Ranking antibody variants against an Rrf2 family transcriptional regulator

Target sequence: MKLTKHTDYALRILMYAALQPEGQLLSIQEVTDTYDLSRNHVMKIVQKLGHEGYLKTLRGKGGGFTLGKPPEAINLGELVLCMETTMKVVECEQPMCRISPGCELKGVLAEAVAAFMAVLNRYSLADLIGNRKELIKLLAIA

Starting antibody Fv: VH: QVQLQESGPGLVKPSQTLSLTCSFSGFSLSDLSNGVGWIRQPSGKGLEWLAHISDFYPTEYNPSLKSRLTISKDTSKNQVSLKITSVTAADTAVYFCAHISMAGYYFKYWGQGTLVTVSS VL: DIQMTQSTSSLSASVGDRVTITCRASQSVKTGLNWYQQKPGKAVKLLIYYASNLQSGVPSRFSGSGSGTDYTLTISSLQQEDFATYFCQQSRYLPFTFGQGTKLEIK

Backbone model:
């Protein structure tokens, strides 16, 4: 099972934001430079995270964003569900799957995905940044 | 407002099956963040998690009691049931049902509890 | 199983006191630590989730802190309605487990 690049980068952006000094605004350019991503990808991710309350975004010239919730209040299971449009393991609908009606495989894999997500529901963003000093050094944060 | 209410037999004889029902309102199990759990408390003792159920995530049981526990739901009635087979005096307790947040597994809202006594 | 220990089973205090209740986990549960209040004849109340987050409707005099294995619940200025039993609970590892409780009594 593999998370989308959207979800992976959302996690990285949130970890980066959580490691910043309190009140420090981040910019789209800073994120695109840090992760070598297209501006359009980062803008869409930040917009989604802002809409969902994980980031607090400021409009206008000189705008930016900060973490919208404390890291300990950001549940990983909820975040992954928010960022994944579907948690499908099998694409029975596109292209058409011959065994889609009555498919036991689809049910078994859905159960596996639910178990995977149940594990993530036990963790928060704070759990990912527990080695804060090491992460700050690796990400070159002042 | 979120409300949960336990109902049960009050008195159960040893070796019988204890059946409990939790009726709830103010939330839906169709919301991915919602589940219902059962917790018990023997007189003057601590709390023991028994099981929880949700629409989306795996049903979980306390392994120390797993062979005797069955949790089930009736979504159309907003009810969750717990059965404990082969009860003994050790199963005498106040039984609570509670809303559990599936994002973090904390018990947000509790029922008042119902006392169940196992006695011959 | 993760053992949750509240070393003090009973604590006496007066209205207006600052009270600290402790909880120790047998291994790290990081943010997976919650606090509850229980009064006789009343539904149990969630006070603190994720170690430090105040549940909606809980007075701001309640706060939680701690990391790793050691956690505290603090009541900054005790009120008459705060006399109750307090439980910690870990939600990091199955089975979920509770501390044995700390009863807060009037001095």
């Amino acid at each position: 099972m593999k998370l989308t690049k959207h979800t992976d980068y959302a996690l990285r952006i949130l970890m980066y934001a959580a490691l910043q000094p309190e009140g420090q605004l981040l910019s789209i350019q800073e994120v695109t430079d840090t992760y070598d991503l297209s501006r359009n990808h980062v803008m869409k991710i930040v917009q989604k995270l802002g809409h969902e309350g994980y980031l607090k975004t400021l409009r206008g010239k000189g705008g930016g964003f900060t973490l919208g919730k404390p890291p300990e209040a950001i549940n990983l299971g909820e975040l992954v569900l928010c960022m994944e449009t579907t948690m499908k393991v099998v694409e029975c609908e596109q292209p058409m799957c011959r065994i889609s009606p009555g498919c036991e495989l689809k049910g078994v894999l859905a159960e596996a995905v639910a178990a995977f997500m149940a594990v993530l529901n036990r963790y928060s963003l704070a759990d990912l940044i527990g080695n804060r000093k090491e992460l700050i050094k690796l990400l070159a944060i002042a | 407002q979120v409300q949960l209410q336990e109902s049960g037999p009050g008195l159960v004889k040893p070796s019988q099956t204890l059946s409990l029902t939790c009726s709830f309102s103010g939330f839906s199990l169709s919301d991915l963040s919602n589940g219902v759990g059962w917790i018990r408390q023997p007189s003057g003792k601590g709390l023991e998690w028994l099981a929880h159920i949700s629409d989306f995530y795996p049903t979980e049981y306390n392994p120390s009691l797993k062979s005797r526990l069955t949790i089930s739901k009736d979504t159309s009635k907003n009810q969750v049931s717990l059965k404990i087979t082969s009860v003994t005096a050790a199963d005498t307790a106040v039984y609570f049902c509670a809303h559990i947040s599936m994002a973090g597994y904390y018990f947000k809202y509790w029922g008042q509890g119902t006392l169940v006594t196992v006695s011959s | 199983d993760i053992q949750m220990t509240q070393s003090t089973s009973s604590l006496s205090a007066s209205v207006g006191d600052r009270v600290t209740i402790t909880c120790r986990a047998s291994q790290s549960v990081k943010t997976g630590l919650n606090w509850y209040q229980q009064k006789p004849g009343k539904a149990v109340k969630l006070l603190i989730y994720y170690a430090s987050n105040l549940q909606s409707g809980v007075p701001s005099r309640f706060s939680g802190s701690g990391s790793g294995t050691d956690y505290t619940l603090t009541i900054s200025s005790l009120q008459q309605e705060d006399f109750a039993t307090y439980f910690c609970q870990q939600s990091r590892y199955l089975p979920f487990t509770f501390g044995q409780g700390t009863k807060l009594e009037i001095k």

The site is mostly helical. The heavy chain meets target A114 to R122, along with N75 and E78, while the light chain reaches target E72, N75 and the stretch from R122 to D127. Numbering runs sequentially along each chain.

Every structure and binding outcome here comes from prediction, and none has been measured. Each trial is compared with the reference, the best design so far, which is initially the starting Fv.

Q: Light-chain Y93 only grazes target R122. What does Y93F do?

A: Predicted binding is essentially unchanged, and the swap is not kept. F93 grazes R122 too, and light-chain S52 loses its hydrogen bond to target E72. The tyrosine hydroxyl seems to contribute little.

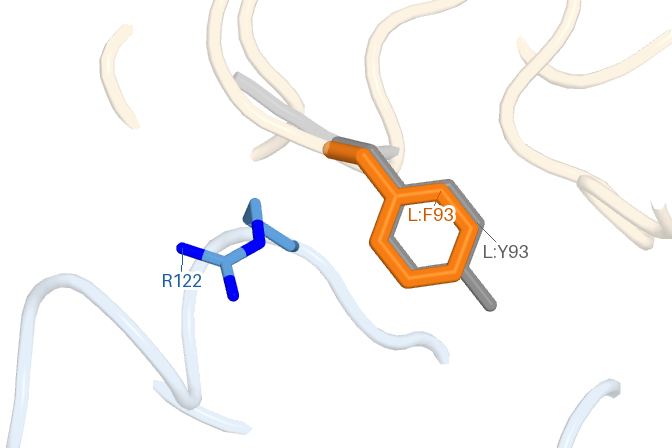
Light-chain Y93F beside target R122, with the old side chain in gray, the new one in orange and the target in blue. Only one of the repeated predictions is pictured each time, with dashes for its possible hydrogen bonds; only those that persist from model to model count as bonds in the text.

Q: Heavy-chain Y105, in CDR-H3, lies against target N121 and R122 and hydrogen-bonds to the backbone of A118. How does Y105T fare?

A: It ranks lower, and no reliable binding position emerges. Threonine has a hydroxyl but is probably too short to reach the same backbone or cover the same surface.

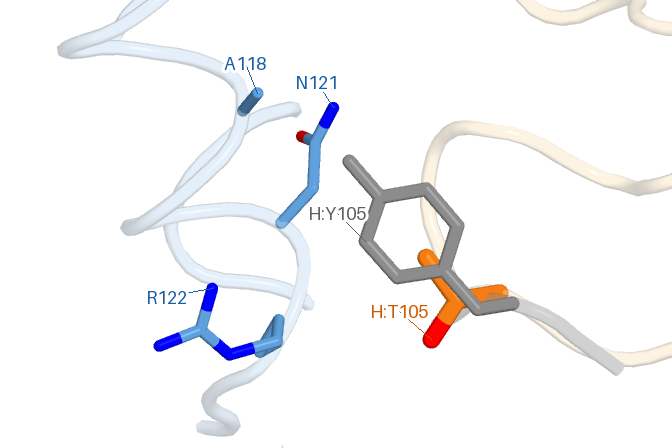
Heavy-chain Y105T laid onto the reference pose, with target A118, N121 and R122.

Q: Heavy-chain P58, in CDR-H2, rests on target A114 and A115. What follows from P58A?

A: Predicted binding is reduced, and the antibody's placement is uncertain. Proline may both fit these small helical residues and hold its own loop in shape.

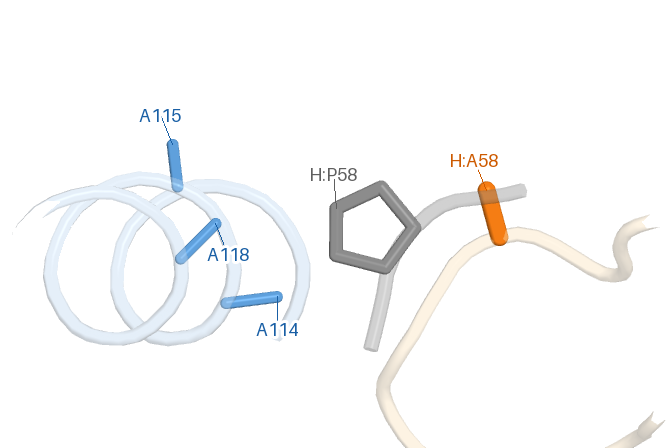
Heavy-chain P58A with target A114, A115 and A118.

Q: Heavy-chain A103, in CDR-H3, touches target N75 and E78. Where does A103D rank?

A: It ranks lower, without a dependable model of the complex. A likely cause is repulsion between the new carboxylate and target E78.

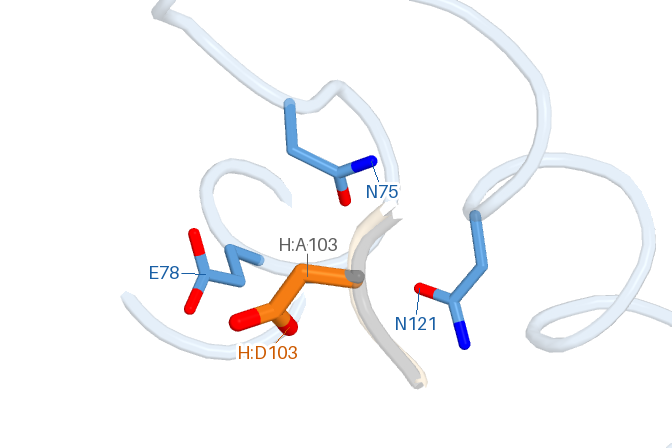
Heavy-chain A103D laid onto the reference pose, with target N75, E78 and N121.

Q: Heavy-chain Y57, in CDR-H2, covers target M117, A118 and N121 and hydrogen-bonds to N121. What happens with Y57N?

A: The swap reduces predicted binding and leaves the pose unresolved. Asparagine can form hydrogen bonds, but presumably cannot replace the ring's broad contact with the helix.

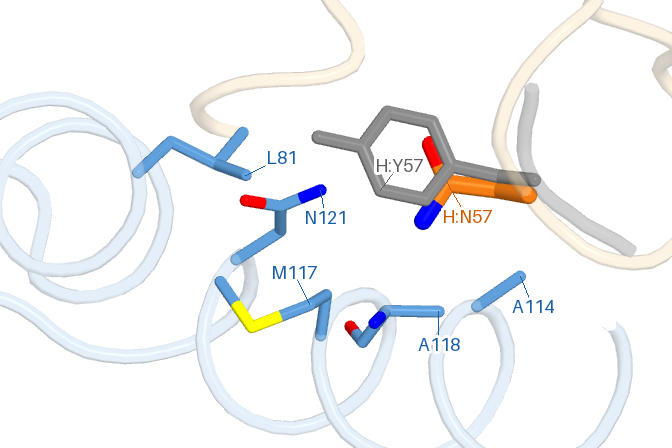
Heavy-chain Y57N laid onto the reference pose, with target L81, A114, M117, A118 and N121.

Q: What if heavy-chain Y57A puts a methyl group over that same patch?

A: This variant also ranks lower and cannot be placed with confidence. With both a small polar and a small nonpolar residue falling short, the missing ring is the likely cause.

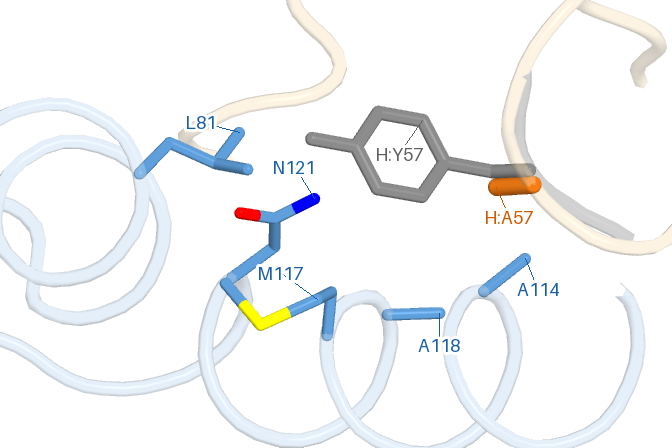
Heavy-chain Y57A laid onto the reference pose, with target L81, A114, M117, A118 and N121.

Q: Light-chain N53, in CDR-L2, brushes target P70, E72 and A73. How does N53Y compare?

A: It ranks about level, so N53 stays. The tyrosine settles against target P70 and A73, but extra contact at this edge apparently adds little.

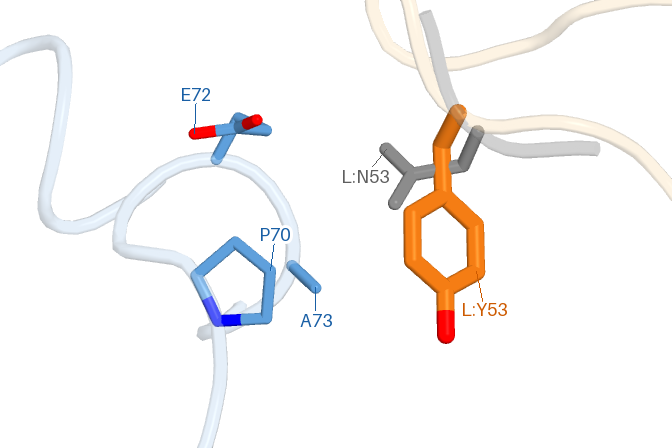
Light-chain N53Y with target P70, E72 and A73.

Q: Heavy-chain Y105M replaces the ring beside target A118, N121 and R122 with a flexible nonpolar chain. What is the result?

A: Predicted binding is reduced, with no trustworthy pose. Methionine lacks both the flat ring and the hydroxyl, which suggests that hydrophobic bulk alone is insufficient.

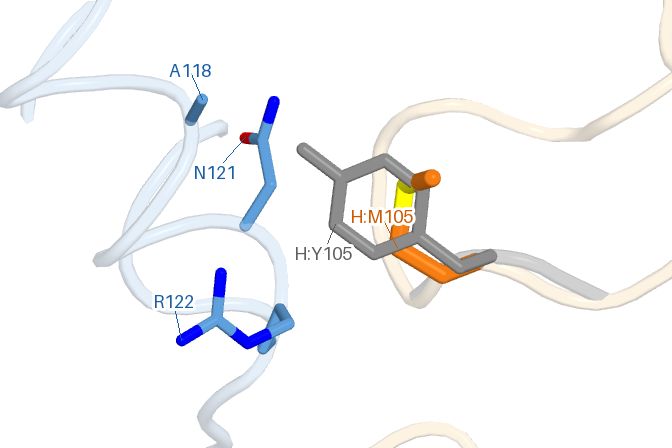
Heavy-chain Y105M with target A118, N121 and R122.

Q: Heavy-chain Y105N puts an amide in place of the tyrosine that bonds to target A118. How does it rank?

A: It ranks lower, and its contacts cannot be read reliably. Together, threonine, methionine and asparagine suggest a need for tyrosine's combination of reach, ring and hydroxyl, though they do not separate those features.

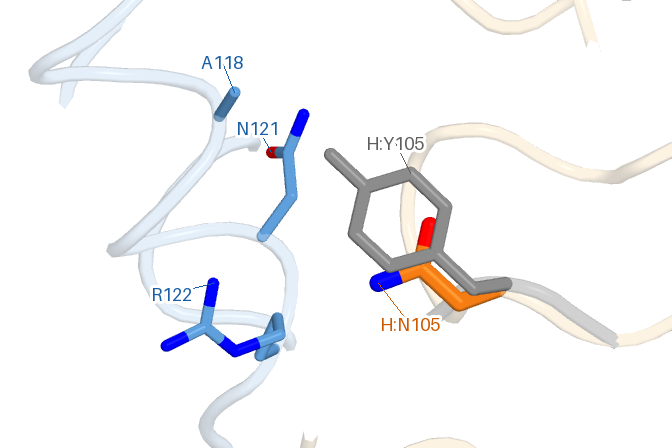
Heavy-chain Y105N laid onto the reference pose, with target A118, N121 and R122.

Q: Heavy-chain M102, in CDR-H3, hydrogen-bonds through its backbone to target N121. What does M102N do?

A: It reduces predicted binding, and no clear arrangement is found. The contacts do not explain this, since asparagine has the same backbone. Methionine may help support the loop.

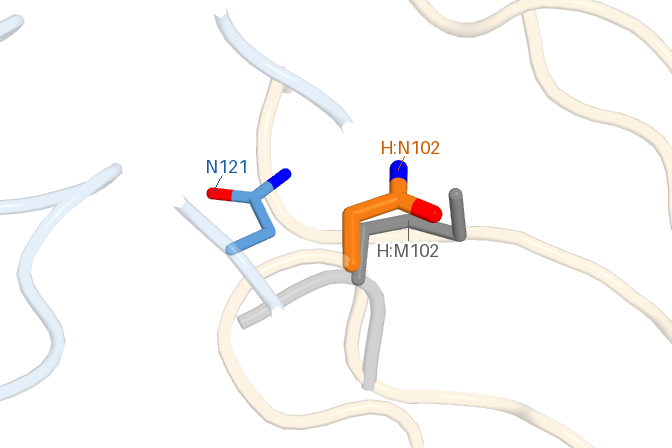
Heavy-chain M102N laid onto the reference pose, with target N121.

Q: Heavy-chain G104 shares a backbone-to-backbone hydrogen bond with target N121. What comes of G104T?

A: The variant ranks lower and has no settled pose. A branched side chain may crowd this close approach or disfavor a backbone shape that glycine allows.

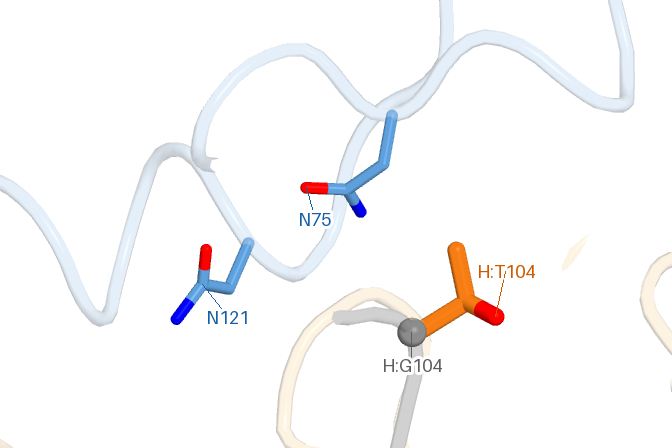
Heavy-chain G104T laid onto the reference pose, with target N75 and N121.

Q: Heavy-chain A103F exchanges the methyl group against target N75 and E78 for an aromatic side chain. How does it fare?

A: Predicted binding is improved, and this becomes the reference. F103 keeps both contacts and adds target N121. Elsewhere, heavy-chain L32 meets target L81 and light-chain N53 rests on target A73, while heavy-chain Y57 loses its hydrogen bond to N121. The ring probably fills space that alanine leaves open, without aspartate's charge.

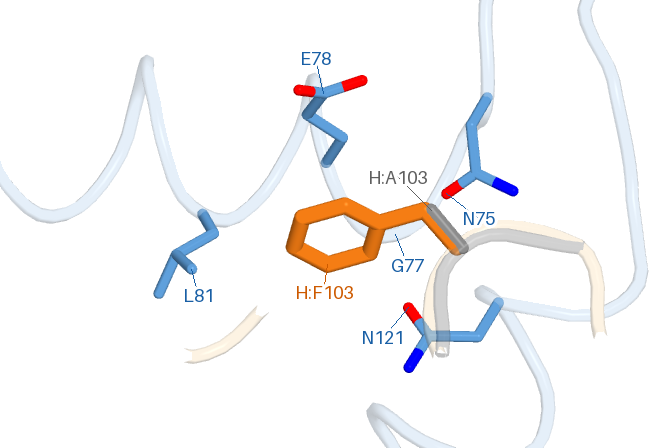
Heavy-chain A103F with target N75, G77, E78, L81 and N121.

Q: Heavy-chain L32, in CDR-H1, now touches target L81. What is the effect of L32Y?

A: It ranks higher and is carried forward with A103F. Y32 touches the same L81, so the contacts alone do not explain the gain. The ring may cover that nonpolar side chain more fully.

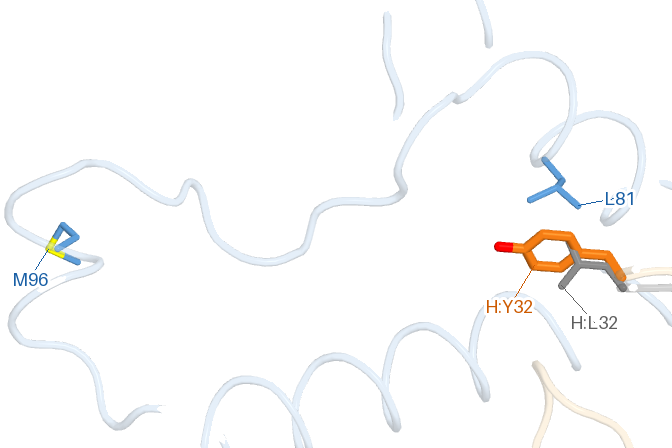
Heavy-chain L32Y with target L81 and M96.

Q: In this reference, heavy-chain Y57 still spans target M117, A118 and N121. Where does Y57V rank?

A: It ranks far lower. Valine reaches only A118. Because the reference already lacks the Y57 hydrogen bond, the drop points to lost coverage of the helix, consistent with Y57N and Y57A.

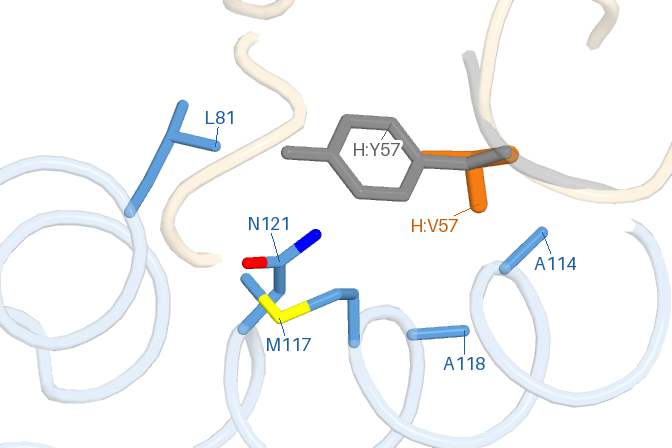
Heavy-chain Y57V with target L81, A114, M117, A118 and N121.

Q: Heavy-chain P58I replaces the proline on target A114 and A115 with a larger nonpolar residue. What happens?

A: Predicted binding is greatly reduced. I58 contacts target A118 instead, and light-chain T31 loses its hydrogen bonds to target S124 and D127, hinting at a shift across the interface. Since alanine also ranks lower, proline's shape and rigidity probably matter more than size.

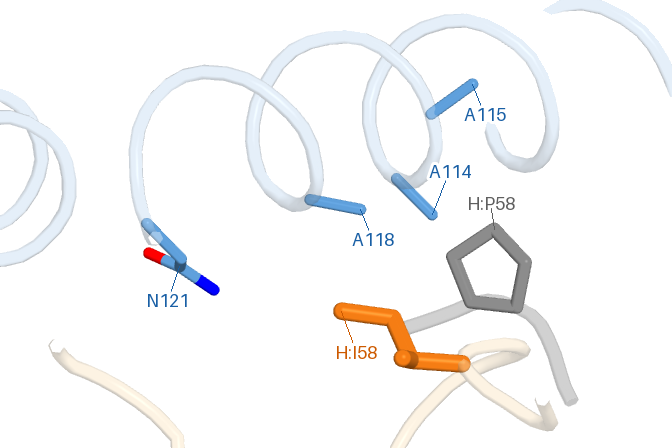
Heavy-chain P58I with target A114, A115, A118 and N121.

Q: Light-chain N53 now sits against target A73. What does N53Y do in this setting?

A: Predicted binding is again about the same, and the reference stands. Y53 touches the same A73, apparently with no benefit from its ring.

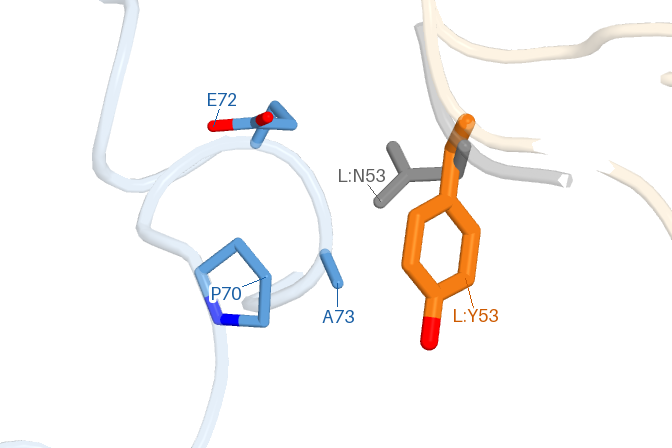
Light-chain N53Y with target P70, E72 and A73.

Q: Light-chain K30, in CDR-L1, lies against target D127. How does K30G compare?

A: It ranks higher and is kept. G30 makes only faint contact with D127, while neighboring light-chain T31 now presses against that residue. Removing the long side chain, or freeing the backbone, may let T31 sit closer. A lysine near an aspartate is not necessarily an asset.

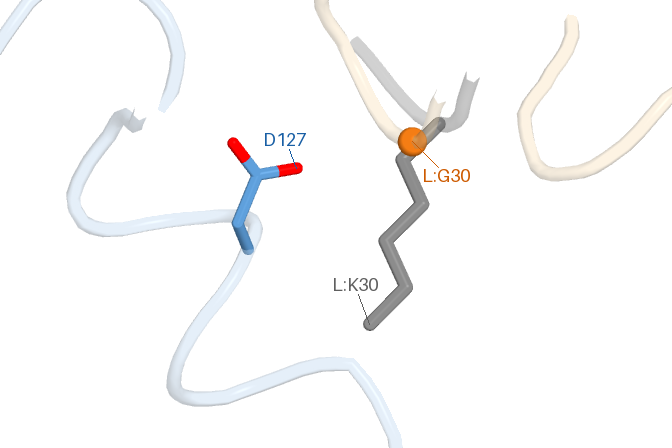
Light-chain K30G with target D127.

The best design carries heavy-chain L32Y+A103F and light-chain K30G. It ranks far higher than the start, and its predicted interface is moderately confident.

Final sequence: VH: QVQLQESGPGLVKPSQTLSLTCSFSGFSLSDYSNGVGWIRQPSGKGLEWLAHISDFYPTEYNPSLKSRLTISKDTSKNQVSLKITSVTAADTAVYFCAHISMFGYYFKYWGQGTLVTVSS VL: DIQMTQSTSSLSASVGDRVTITCRASQSVGTGLNWYQQKPGKAVKLLIYYASNLQSGVPSRFSGSGSGTDYTLTISSLQQEDFATYFCQQSRYLPFTFGQGTKLEIK

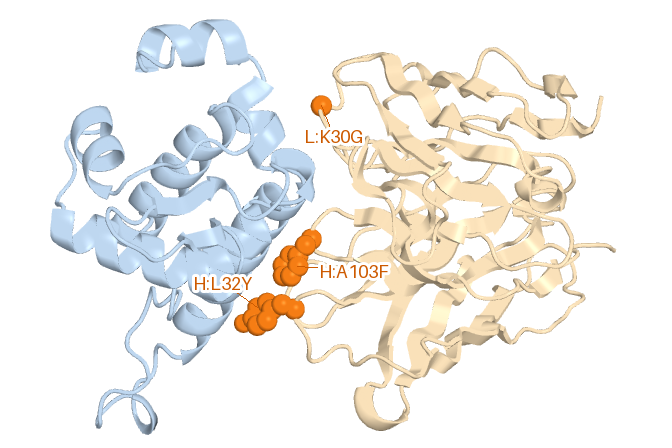
The final complex, with the target in pale blue, the binder in pale orange and the side chains that differ from the start as orange spheres.

Against this target, the predictions favor aromatic heavy-chain residues over the helical surface: Y57 across target M117, A118 and N121; Y105 against N121 and R122, bonded to the A118 backbone; F103 among N75, E78, L81 and N121; and Y32 on L81. They also favor keeping heavy-chain P58 on target A114 and A115, and heavy-chain M102 and G104, whose backbones bond to target N121.

On the light chain, the modelled interface is more polar. T31 hydrogen-bonds to target S124 and D127, and R92 bonds to target R122 and forms a salt bridge with D127, although no swap tests either position. Glycine is preferred to lysine at light-chain 30, while light-chain N53Y and Y93F make little difference.

The predictions disfavor smaller, nonaromatic residues at heavy-chain 57 and 105, a negative charge at heavy-chain 103 beside target E78, and the tested replacements of heavy-chain P58, M102 and G104.